# Side-chain replacements in a minibinder for lymphocyte antigen 75

The target was a C-type lectin domain of human lymphocyte antigen 75, and the starting design was a 69-residue minibinder.

Target sequence: FQNCCYNFIITKNRHMATTQDEVHTKCQKLNPKSHILSIRDEKENNFVLEQLLYFNYMASWVMLGITYRNKSLMWFDKTPLSYTHWRAGRPTIKNEKFLAGLSTDGFWDIQTFKVIEEAVYFHQ

Starting sequence: SKEEFEKAYHDFFDAVEADGIDAGDVTITIRVDANGSKMSMDVDTSKFNPSPEILAALERFKRAFEGLN

The predicted pose of the binder on its target:
Amino acid sequence: FQNCCYNFIITKNRHMATTQDEVHTKCQKLNPKSHILSIRDEKENNFVLEQLLYFNYMASWVMLGITYRNKSLMWFDKTPLSYTHWRAGRPTIKNEKFLAGLSTDGFWDIQTFKVIEEAVYFHQ
Amino acid sequence: SKEEFEKAYHDFFDAVEADGIDAGDVTITIRVDANGSKMSMDVDTSKFNPSPEILAALERFKRAFEGLN
Repeated sequence: FQNCCYNFIITKNRHMATTQDEVHTKCQKLNPKSHILSIRDEKENNFVLEQLLYFNYMASWVMLGITYRNKSLMWFDKTPLSYTHWRAGRPTIKNEKFLAGLSTDGFWDIQTFKVIEEAVYFHQ
Repeated sequence: SKEEFEKAYHDFFDAVEADGIDAGDVTITIRVDANGSKMSMDVDTSKFNPSPEILAALERFKRAFEGLN
């Protein structure tokens, strides 16, 4: 992560992303080698949180590229979630249609119905 | 300053909304280098023709951003 560039894509909440696939497609349109954000360790989580807090009047949530497949959670590139920072009681996954994100308290949470102000990170 | 950036941000979107333009037609991309603490910002207004008032507010917004670096 320390050798990466992160892009925060910020839009007003007029359009709601409904799946991680839709957000991943947006990232790839910006750069074909990019992907929706994955967070691999605590230092990366803290870095992302610092950026979110620095710009907190522009966005309040950062999407994570977590998918649910074969009753298992994985990053969008199909690698396992070795590091996690879920809010207490999470994850509560009932189906494959959900949105995972990092919120302003630094913990990961799940929303099933909205993205209010969105920042999307990608790696190059 | 960060306060100047926040004000310029709100002033820009106030100008956009005053013209009846959907704020969702503006896309802001802030690129951050994890190693270098350098930031850059792109503001995409290609979905509409910004008025002179919007262009003036956008210029102040971009200049306030540069003041953060």

The binder's first strand paired with a target strand, its I28, I30 and V32 forming backbone hydrogen bonds with target I10, F8 and Y6. Alongside, the binder's first helix lay against a largely aromatic patch of target Y54, F55, Y57 and M58. All structures and effects on binding here were computed, and are plausible estimates rather than measurements. Each variant was made from the best design so far, the incumbent.

## L to V at position 68

Binder L68, in the second helix, grazed target Y54. With valine, predicted affinity was essentially unchanged, and the starting design stayed. V68 made a backbone hydrogen bond to Y54, but contacts lost elsewhere may have offset it.

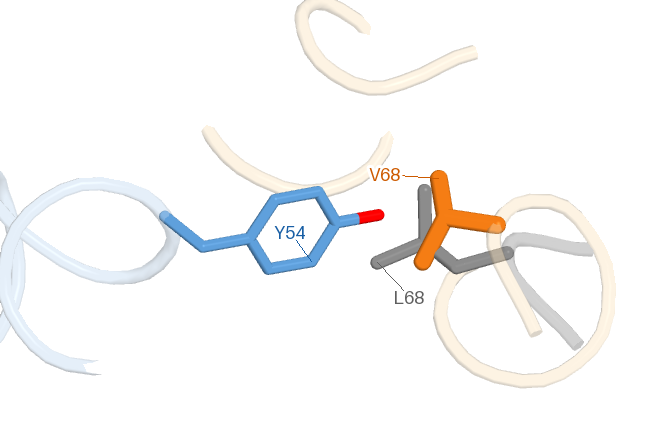
L to V at position 68 near target Y54, with the old side chain gray, the new one orange and target residues blue. Only one of the repeated predictions is pictured each time, with dashes for its possible hydrogen bonds; the text follows the consensus of the predictions, so the two can differ.

## I to R at position 30

Binder I30 reached from the paired strand to target F55 and M58. The arginine variant came out slightly behind in the prediction. R30 kept the backbone pairing and F55 contact and hydrogen-bonded to target Q51, but left M58. The polar bond probably did not quite repay the lost nonpolar contact.

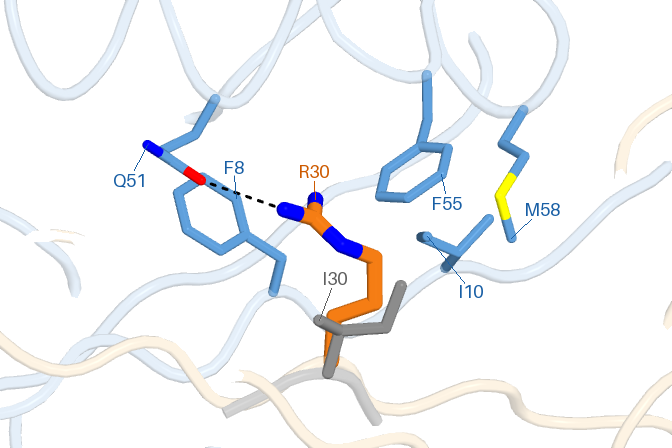
I to R at position 30, with target F8, Q51, F55 and M58.

## H to I at position 10

Binder H10, in the first helix, brushed target Y57. The replacement was computed to be probably unfavorable and was dropped. Isoleucine found no lasting partner, and binder Y9 lost its contact with Y57, suggesting poorer coverage of that ring.

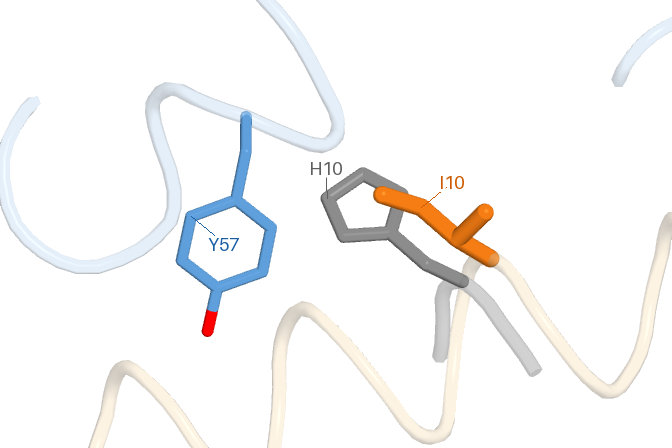
H to I at position 10, with target Y57.

## V to I at position 32

Binder V32, in the first strand, rested against target F8 and F47. Predicted binding hardly moved, so valine stayed. I32 kept the backbone pairing and F8 contact while exchanging F47 for target Q51, apparently an even trade.

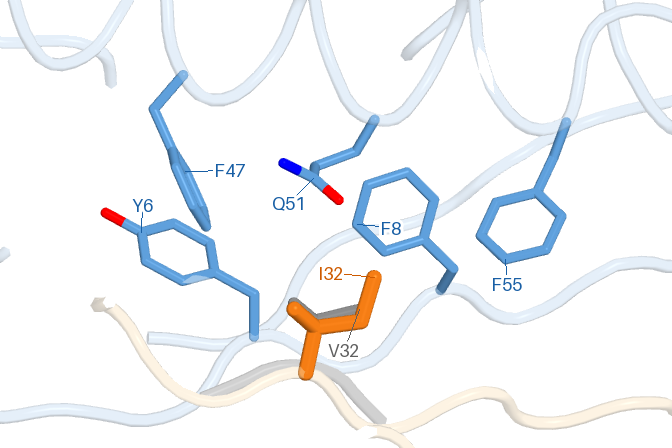
V to I at position 32, with target Y6, F8, F47 and Q51.

## K to N at position 2, H to F at position 10, A to G at position 34

Binder K2 lay against target Y54 and hydrogen-bonded to its backbone, while binder H10 skimmed target Y57. In a binder loop, A34 touched target Q2 and paired with the backbone of target C4. Predicted affinity was higher, and this variant became the incumbent.

N2 kept the bond to Y54 and added one to Y57, F10 settled against Y57, and G34 retained only the backbone pairing. Fuller engagement of Y57 was a plausible cause, although no replacement could be credited alone.

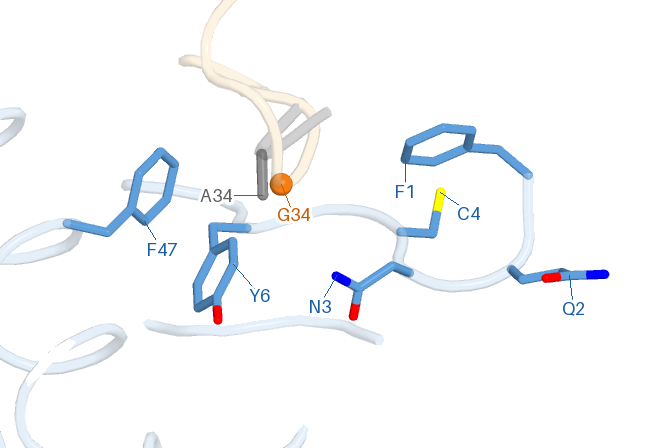
A to G at position 34, with target Q2, C4 and Y6.

## N to K at position 2, A to E at position 23, D to P at position 33

Binder N2 hydrogen-bonded to target Y54 and Y57. Among the binder's loop residues, A23 touched target K12, and D33 grazed target C4, C5 and F47. The variant came out level in the prediction and was not kept.

K2 lay against Y54 without either hydrogen bond, E23 touched K12 without forming a salt bridge, and P33 rested on C5. Small gains and losses may have cancelled.

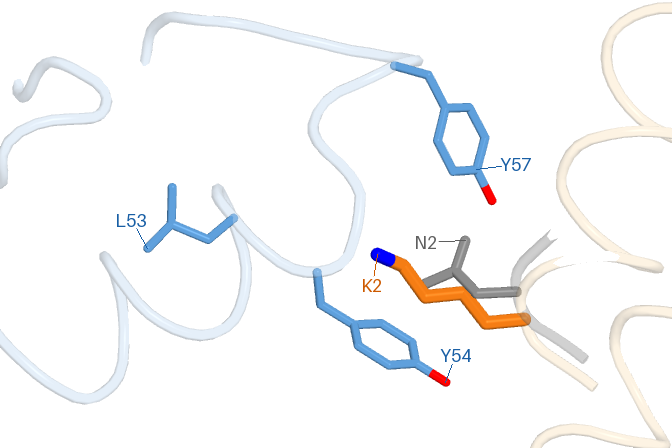
N to K at position 2, with target L53, Y54 and Y57.

## V to I at position 32, in the new incumbent

Here binder V32 paired with target Y6 and touched target F8. The replacement was predicted to improve binding slightly and was carried forward. I32 held the pairing and met target Q51 in place of F8, while binder N2 added contact with target Y57. Since the same replacement had been neutral earlier, its small benefit seemed to depend on the surrounding sequence.

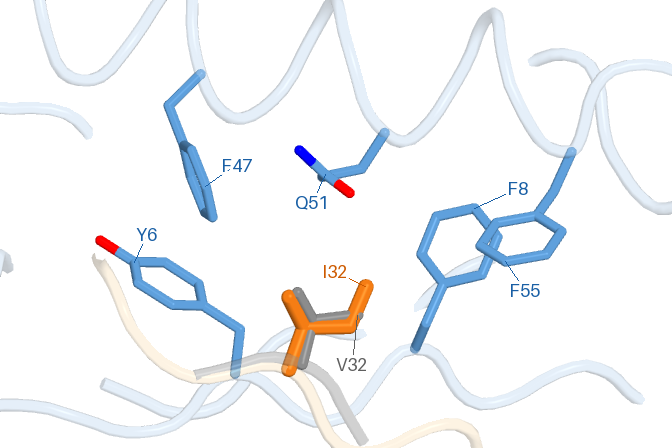
V to I at position 32, with target Y6, F8, Q51 and F55.

## N to L at position 2, G to V at position 34, N to K at position 35

Binder N2 engaged target Y54 and Y57. In the binder's loop, G34 paired with target C4, and N35 brushed target Q2 and F47. The set was computed to be neutral, and the incumbent stood.

V34 added contacts with target F1, C4, Y6 and F47, while K35 only grazed C4. L2 touched Y54 but lost both hydrogen bonds, perhaps spending what the loop had gained.

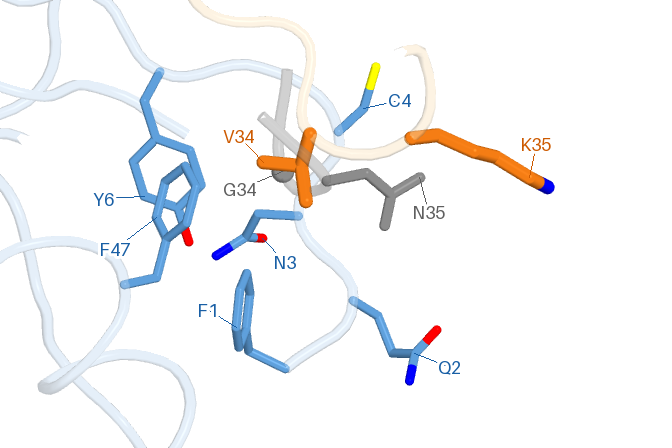
G to V at position 34 and N to K at position 35, with target F1, C4, Y6 and F47.

## A to W at position 23

Binder A23 touched target K12 from a loop. Tryptophan left predicted affinity about the same and was not adopted. W23 also met K12, and binder D22 gained a salt bridge to target R14. However, binder Y9 and F13 lost their hold on K12, so contact seemed merely redistributed.

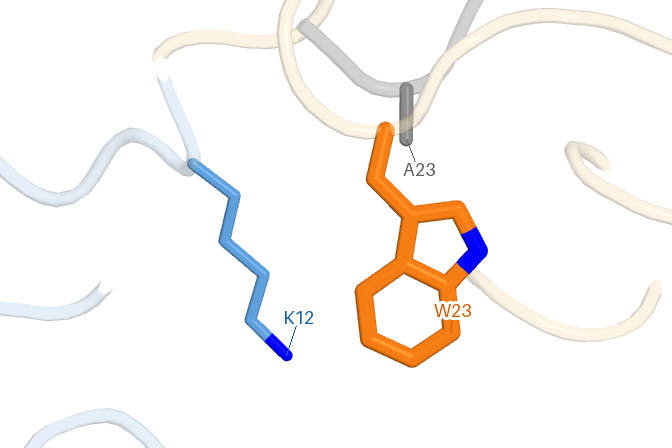
A to W at position 23, with target K12.

## K to P at position 38

Binder K38, in the loop before the second strand, had no persistent target contact. The proline variant came out ahead in the prediction and became the incumbent. P38 only skimmed target F55, which now met binder I32 instead of binder M39. Direct contact explained little; proline restricts the backbone and may have steadied a useful loop shape.

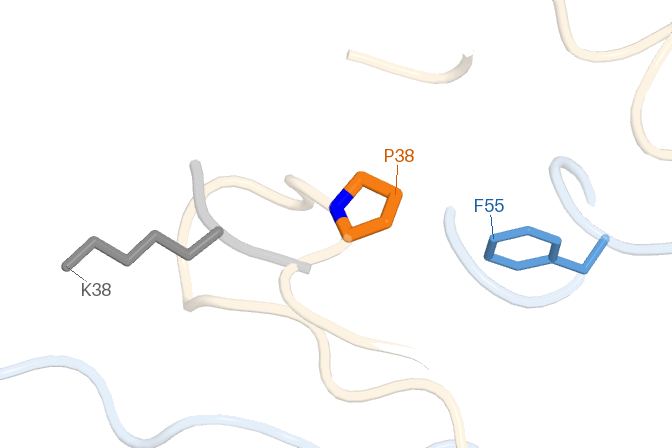
K to P at position 38 near target F55, with the old binder laid onto the new pose.

## E to K at position 6

Binder E6, in the first helix, leaned on target Y57. Reversing the charge made no appreciable difference to predicted binding, and glutamate stayed. K6 touched the same ring, suggesting that the side chain's methylene groups mattered more than its charge.

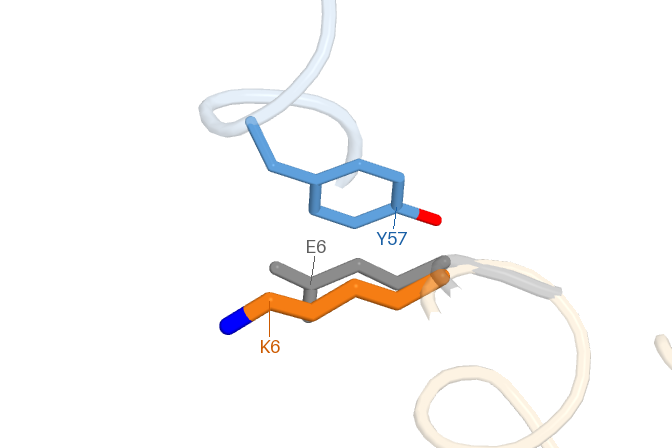
E to K at position 6, with target Y57.

## N to W at position 2

Binder N2 touched and hydrogen-bonded to both target Y54 and Y57. With tryptophan, predicted affinity was far lower. W2 lay against target Y54 and F55 without those bonds; binder F5 lost target Y57, and binder I28 lost side-chain contact with target I10 and M58. Lysine and leucine had been tolerated here in combined variants, so the bulky ring probably did harm by disturbing the wider interface.

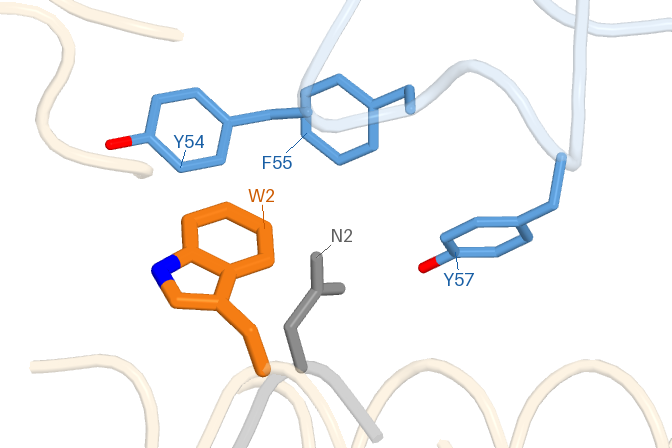
N to W at position 2, with target Y54, F55 and Y57.

## N to E at position 49

Binder N49 sat in a loop with no regular partner on the target. The prediction was about even, leaving the incumbent in place. E49 was equally uninvolved, which likely explained the indifference.

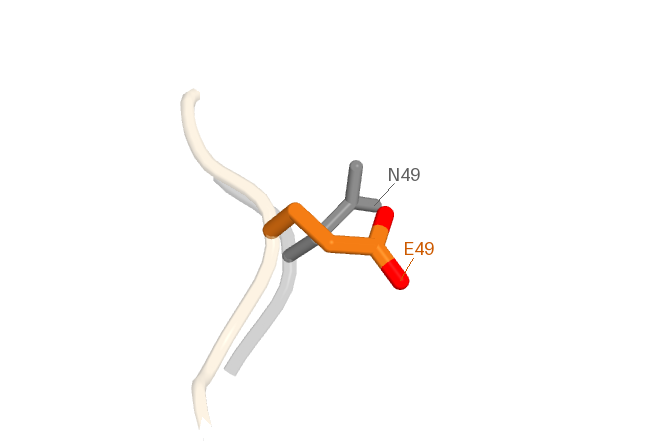
N to E at position 49, with no target residue near enough to draw.

## I to W at position 30

Binder I30 paired with target F8 and nestled against target F55 and M58. Tryptophan was computed to be strongly unfavorable. W30 kept those contacts and added side-chain contact with target F8 and I10, but its strand neighbors I28 and T29 no longer rested on target I10 and N7, respectively. The large ring probably crowded a site that isoleucine already fitted.

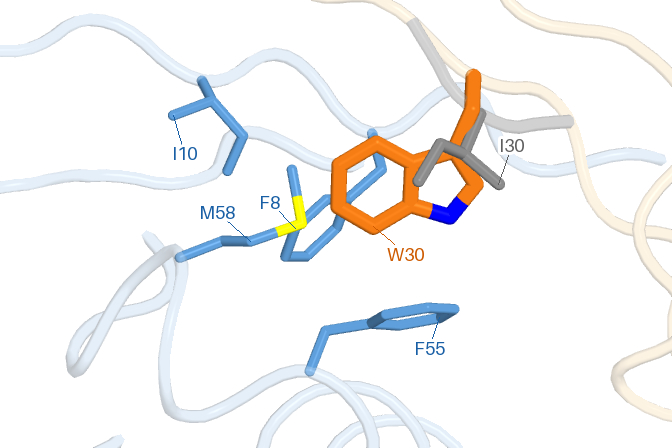
I to W at position 30, with target F8, I10, F55 and M58.

## E to M at position 6, Y to L at position 9, T to M at position 27

Binder E6 touched target Y57, and binder Y9 lay against target Y57 and M58 while hydrogen-bonding to target K12. On the binder's strand, T27 grazed target I9, I10 and L30. Together the replacements were predicted to impair binding greatly.

M6 met Y57 and M58, and M27 reached target I9 and K26, but L9 retained only M58. Binder N2 also lost both hydrogen bonds. Removing the tyrosine's ring and hydroxyl was a likely cause, though it was never tested alone.

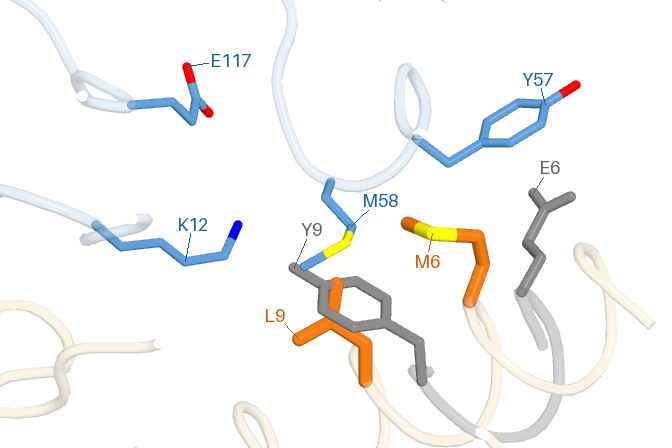
Y to L at position 9 and E to M at position 6, with target K12, Y57 and M58.

## I to Y at position 28

Binder I28 paired with the backbone of target I10 and rested against that residue and target M58. The tyrosine variant came out behind in the prediction. Y28 preserved these contacts, but binder I30 lost target F55, suggesting that the larger side chain shifted the strand.

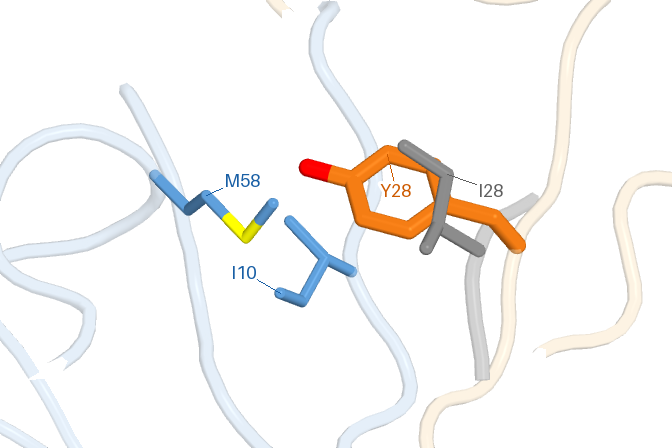
I to Y at position 28, with target I10 and M58.

## The resulting design

The best design carried K to N at position 2, H to F at position 10, V to I at position 32, A to G at position 34 and K to P at position 38. It came out far ahead of the start in the prediction, with a confidently modelled interface.

Final sequence: SNEEFEKAYFDFFDAVEADGIDAGDVTITIRIDGNGSPMSMDVDTSKFNPSPEILAALERFKRAFEGLN

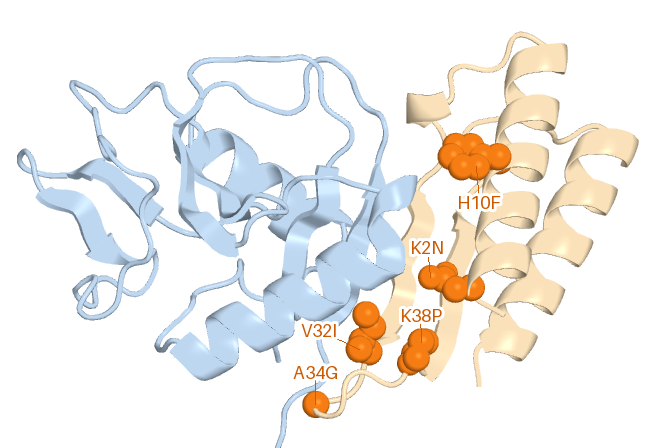
The whole final complex, with the target pale blue, the binder pale orange and side chains that differ from the start as orange spheres.

## What the predictions favored

The predictions favored a binder strand paired with target Y6, F8 and I10, bearing medium-sized, branched nonpolar side chains at positions 28, 30 and 32. Isoleucine served best among those tried at all three.

Against target Y54, F55, Y57 and M58, they favored a binder helix with aromatic F5, Y9 and F10 and a compact hydrogen-bonding residue at position 2, though these contributions were not separated. Proline suited binder position 38, while the single replacements at positions 6, 23, 49 and 68 mattered little.

The chief thing to avoid was excess bulk: tryptophan at binder position 2 or 30 and, less severely, tyrosine at 28. The combination that removed binder Y9 was also very costly, arginine at 30 slightly so, and isoleucine at 10 was probably unfavorable. New contacts at one position tended not to raise predicted affinity when neighboring residues lost theirs.